The target was a PqqD family protein from Sphingobacterium.

Target sequence: MRLRKDLEVRQVGEDYVIIEPDQGMMDFSKVYTLNETAAWLWNSLKNTDFTVDDVVKLLMEEYELSDNDHKTVEADAENLIAIFKKNNLLAED

Starting binder sequence: SVFNDDAGEGGQPVPRPSIRRRIRIARGFVEELRRNKDESVAARLDKVMNLKYVLGAARHKLKREPYEDAEELAEMIESLTAQAKEIEEEVLNQ

Predicted structure:
Amino acid sequence: MRLRKDLEVRQVGEDYVIIEPDQGMMDFSKVYTLNETAAWLWNSLKNTDFTVDDVVKLLMEEYELSDNDHKTVEADAENLIAIFKKNNLLAED
Amino acid sequence: SVFNDDAGEGGQPVPRPSIRRRIRIARGFVEELRRNKDESVAARLDKVMNLKYVLGAARHKLKREPYEDAEELAEMIESLTAQAKEIEEEVLNQ
């Protein structure tokens, strides 16, 4: 799966934001906020083909987690991907 | 959960921003535009455009949802909209 190429995460103060302009009508623009970890993942996964396992590996390495955390991290990765799909943040096949 | 961050909204990775968070983000764009006047015209206009998008999203949310303080929220959005117009004019005359 891939992230949409037309979207970027911007840092504005302490906020991480994705702004999706509407088709010529600014009042219908969509604003998404990401927490620090989700913003970091976005930048790490941008311009890549990735799987849920790739997300798990990144999280395990970045947070220095043990094998005892793997099940929790896998659930978190699956939840993140589900949220990205729900909000149309993934590129279409 | 790796998304349990004390800076996040309940540890959600992609929280839906409240109207007040949208106003805060818009204010953040205004502050950056005023602080970083040495940026290129193109970079400053990109920030102005994103500022306008966030204000539009805040205005849309205000119209669709009931708020006890709707008049105060509208005044905040209008004030930032006027500032966005002033900054845009400054950038174009640069």

Nothing was measured: all structures and outcomes below came from computational prediction.

## Round 1: D6S and R16L

If D6S and R16L were made, the model predicted, the binder would bind better. Both lay in the binder's N-terminal loop. Position 6 had no lasting contact before or after, and position 16 merely lost a glancing touch with target N87, so the contacts did not explain the gain. This variant became the parent.

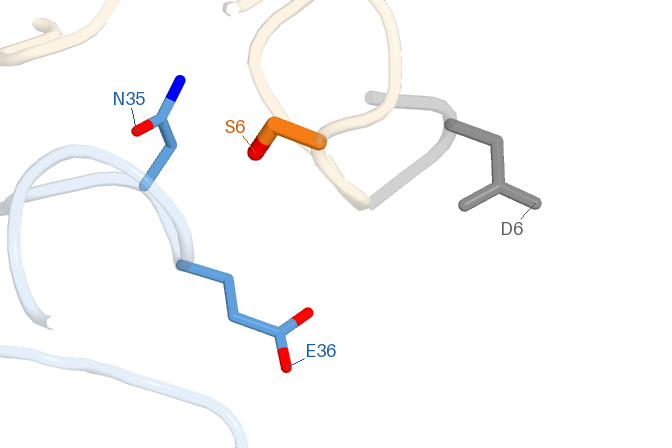
D6S near target N35 and E36, with the old binder overlaid on the new pose (old side chain gray, new orange, target residues blue). In every panel, a dashed line is a polar contact in that particular model; the text goes by what most predictions agree on, which may be fewer bonds.

## Round 2: F29N and Y53K

Essentially, F29N and Y53K pushed predicted binding sharply downward, leaving no reliable bound structure. In the parent, F29 on helix 1 had covered target R10, V12 and I19, while Y53 on helix 2 lay against target I19, P21, M26 and S29. Replacing both rings with polar side chains probably stripped this largely nonpolar patch of its cover. The parent was kept.

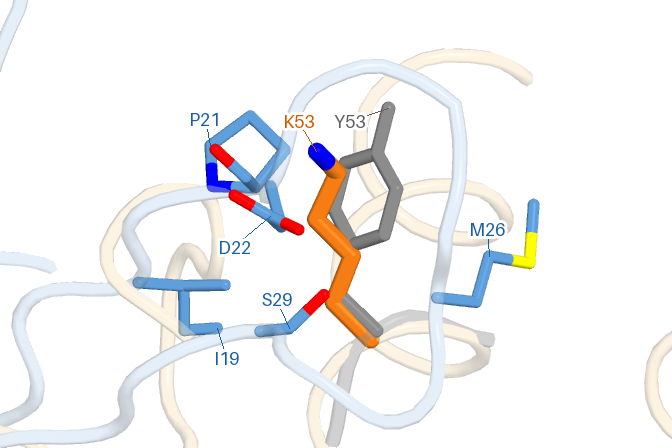
Y53K overlaid on the parent's pose, with target I19, P21, D22, M26 and S29.

## Round 3: G28P and V54T

Following G28P and V54T, the complex showed severely impaired predicted binding and could not be placed with confidence. Binder G28 had grazed target V12, and binder V54 had rested on target I19. Proline may have distorted helix 1, or threonine's hydroxyl may have suited the nonpolar contact poorly. Neither substitution was retained.

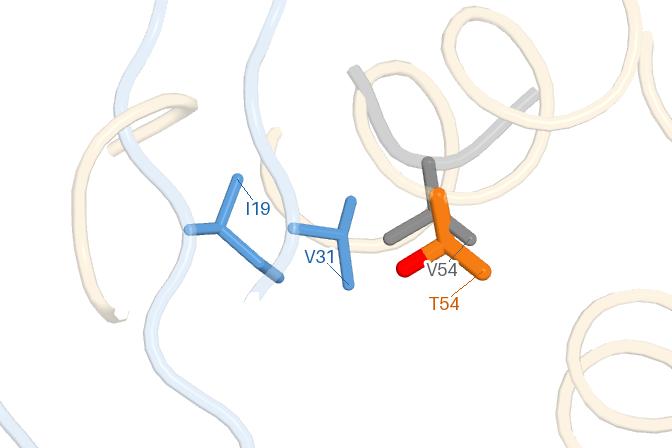
V54T overlaid on the parent's pose, with target I19 and V31.

## Round 4: K52F and V54A

Summed up briefly, the prediction for K52F and V54A was much worse, again without a dependable pose. On helix 2, K52 had contacted target M26, and V54 target I19. A second setback involving V54 suggested that I19 needed a full-sized nonpolar partner, although both tests included another substitution. The parent remained.

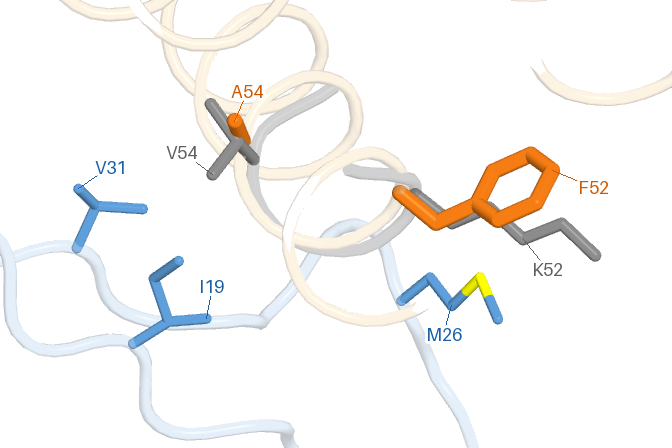
K52F and V54A overlaid on the parent's pose, with target I19, M26 and V31.

## Round 5: S6H and Q12L

With S6H and Q12L, modelled association with the target deteriorated greatly. Binder position 6 still made no lasting contact. The backbone of binder Q12 had hydrogen-bonded to target N35, whereas L12 only brushed target I83. The loop may have shifted, but this small change hardly explained so large a drop. The pair was discarded.

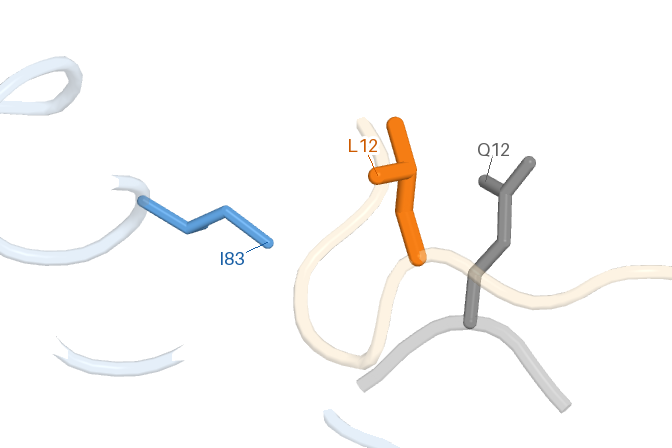
Q12L beside target I83.

## Round 6: P17S and K63R

If P17S and K63R were introduced, binding was expected to be far worse. Loop residue P17 had packed against target V31 and T33. Serine hydrogen-bonded to V31 but left T33, and binder P15 lost its backbone bond to T33. On helix 2, R63 failed to keep the lysine's salt bridge with target D27. The new bonds apparently could not offset these losses or the missing proline's rigidity, and the parent stayed.

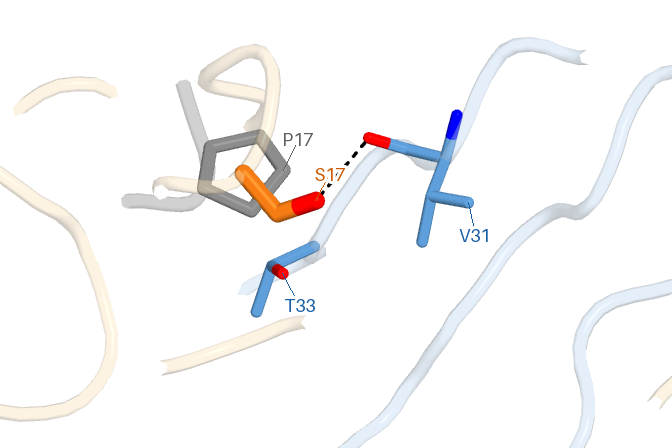
P17S with target V31 and T33.

## Round 7: R22L and H60N

In effect, R22L and H60N moved predicted binding upward. On helix 1, R22 had made no stable contact, whereas leucine settled against target V31, which binder P17 vacated. On helix 2, N60 only skimmed target D27 and F28, where histidine had packed. Binder Y53 also gained a backbone hydrogen bond to target S29. The nonpolar pairing with V31 was a plausible, though unisolated, cause. Both substitutions were carried forward.

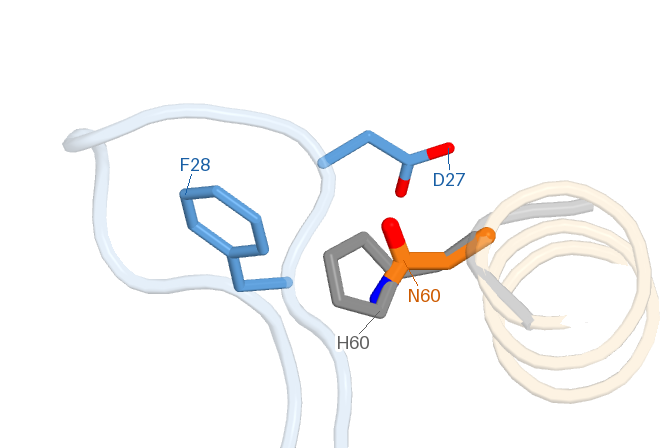
H60N with target D27 and F28.

## Round 8: F3L and Y53S

Following F3L and Y53S, predicted binding was about unchanged. Near the binder's N terminus, leucine gave up phenylalanine's contacts with target T37, A38 and L41, but kept D76 and L80, reached L59 and bonded through its backbone to N35. Binder S53 retained only faint contact with the target. The tyrosine therefore seemed dispensable here, pointing to F29N or the introduced lysine in round 2. The parent was kept.

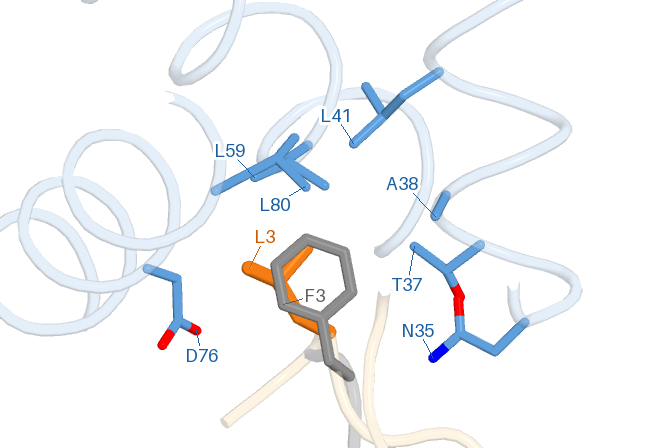
F3L with target N35, T37, A38, L41, L59, D76 and L80.

## Round 9: P13F and N60R

In a word, the forecast for P13F and N60R was worse. Loop residue P13 had paired its backbone with target N35 and packed on target L80 and I83. Phenylalanine instead lay among target Y32, L34, I83, F84 and L89, while binder V14 lost I83 and F84, suggesting an unfavorable loop rearrangement. Binder R60 replaced faint contacts with a bond to target D27's backbone and packing on F28, yet the pair was dropped.

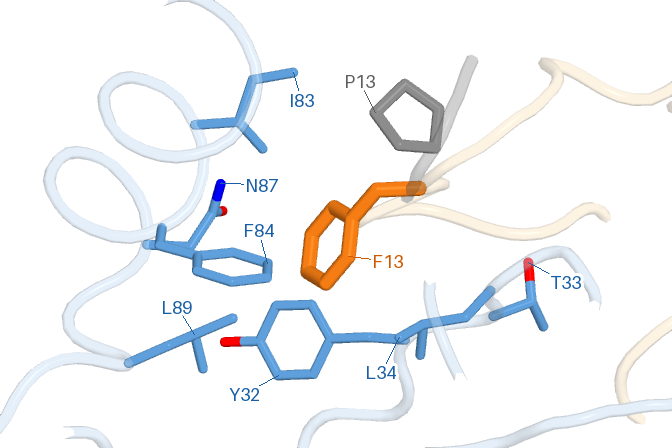
P13F with target Y32, T33, L34, I83, F84, N87 and L89.

## Round 10: P13S and G28R

With P13S and G28R, computed association weakened. Binder S13 preserved the backbone bond to target N35 but lost L80 and I83, while R28 on helix 1 packed more fully on target V12. Since both larger and smaller replacements accompanied declines, proline probably suited position 13 by combining rigidity with a compact nonpolar surface. The parent stood.

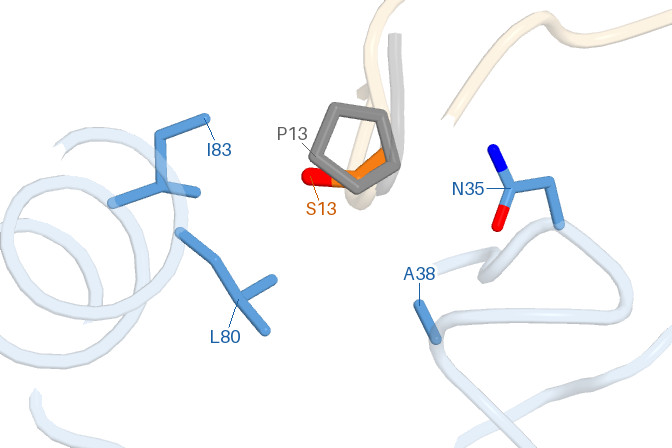
P13S with target N35, A38, L80 and I83.

## Round 11: P15A and L51M

If P15A and L51M were made, the binder was predicted to bind better. Loop residue P15 had packed on target T33 and L34, with a backbone bond to T33. Alanine shed that packing but added backbone-to-backbone bonding with T33, plausibly because it has the amide hydrogen that proline lacks. Binder V14 and L16 also gained contact with target Y32. Position 51 on helix 2 stayed out of steady contact. This variant became the parent.

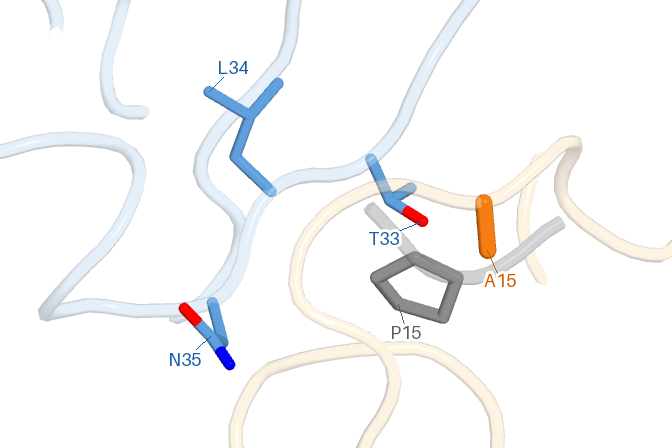
P15A with target T33, L34 and N35.

## Round 12: Q12I and V14L

Basically, Q12I and V14L moved predicted binding nowhere. In the loop, I12 restored a backbone bond to target N35, which Q12 by now only grazed. Binder L14 kept target Y32 and I83 but traded F84 for L34, N87 and L89. This hydrophobic patch apparently accepted either branched side chain. The parent was retained.

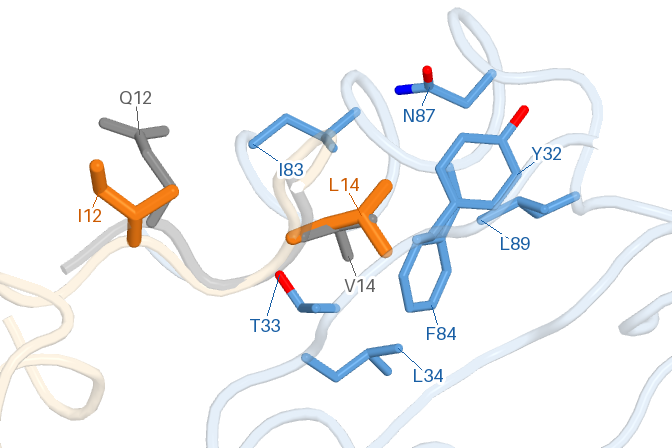
V14L and Q12I with target Y32, T33, L34, I83, F84, N87 and L89.

## Round 13: F3L and A7L

Following F3L and A7L, modelled binding remained much the same. Binder L3 lost target L80 but kept N35, T37, L59 and D76, while loop position 7 shifted from target N35 to T37. As in round 8, an aromatic ring seemed unnecessary at position 3. Neither substitution was adopted.

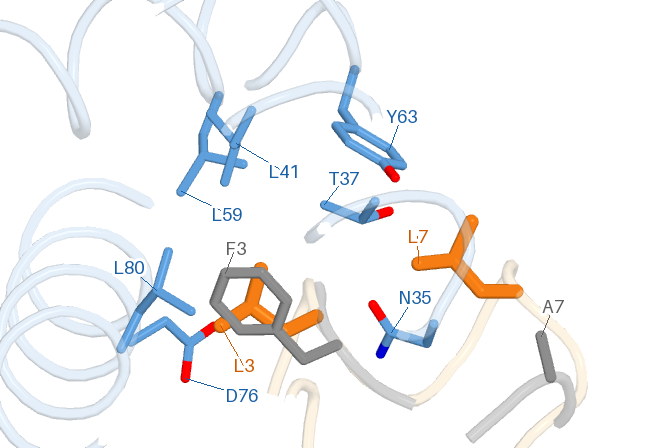
F3L and A7L with target N35, T37, L41, L59, Y63, D76 and L80.

## Round 14: S1H and A57N

The word for the predicted effect of S1H and A57N was neutral. Binder H1 kept serine's hydrogen bond to target D76 and added packing there. On helix 2, N57 turned light contacts into a bond to target S29's backbone and packing on V31. However, binder R59 lost its salt bridge with target D27, and binder N50 left target R10. These changes may have cancelled, and the parent stayed.

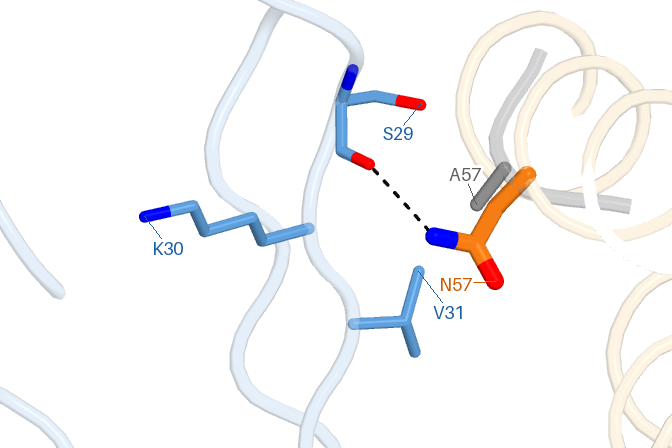
A57N with target S29, K30 and V31.

## Round 15: A7E and G28A

With A7E and G28A, computed association held steady. Binder A28 packed on target V12, which glycine had only brushed. Binder E7 left target N35 and grazed E14, while binder D5 came near the like-charged target E36. Repulsion may have offset the added packing. The parent was kept.

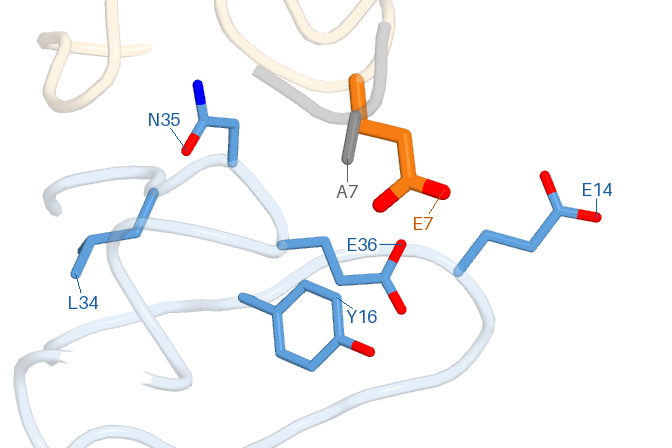
A7E with target E14, Y16, L34, N35 and E36.

## Round 16: F3M and A7R

If F3M and A7R were made, the binder was expected to bind about equally well. Flexible M3 kept phenylalanine's contacts and added target A38 and L41. Binder R7 exchanged packing on target N35 for a salt bridge with E36, while binder P13 lost target L80. The exchange brought no clear benefit, and the parent remained.

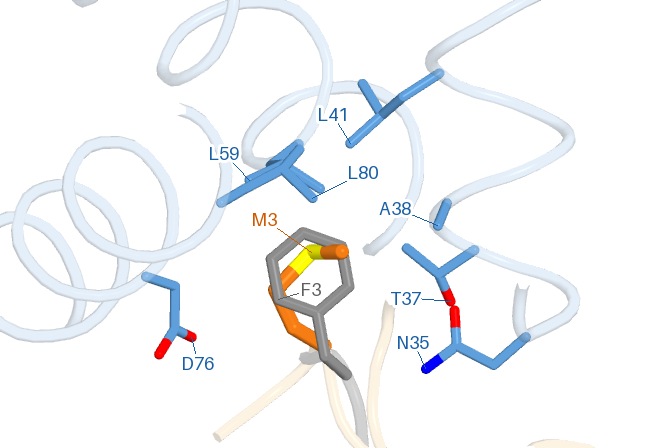
F3M with target N35, T37, A38, L41, L59, D76 and L80.

## What the target favored

The best design was the round 11 variant, carrying D6S, P15A, R16L, R22L, L51M and H60N. It had a confidently modelled interface and was predicted to bind far better than the starting binder.

Final sequence: SVFNDSAGEGGQPVALPSIRRLIRIARGFVEELRRNKDESVAARLDKVMNMKYVLGAARNKLKREPYEDAEELAEMIESLTAQAKEIEEEVLNQ

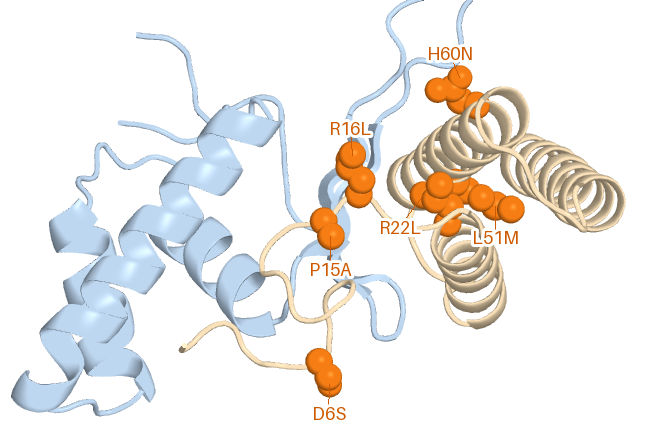
The final complex, with the target pale blue, the binder pale orange and substituted side chains as orange spheres.

The predictions favored a binder loop running along target T33 to N35, with proline at 13, an available backbone amide at 15 and proline at 17. Position 3 accepted phenylalanine, leucine or methionine against the target helices, and position 14 accepted valine or leucine near target Y32 and I83.

On the binder's helices, the predictions favored nonpolar L22, F29 and V54 against target V31, V12 and I19. Salt bridges from binder R21 and R24 to target D15, D46 to target R10, and R59 to target D27 accompanied this packing, though none was tested directly.

Because substitutions came in pairs, the cautions remained inferences: avoid replacing binder P13 or P17, putting proline at 28, or making 29 or 54 smaller or polar. Extra contacts alone did not reliably improve predicted binding.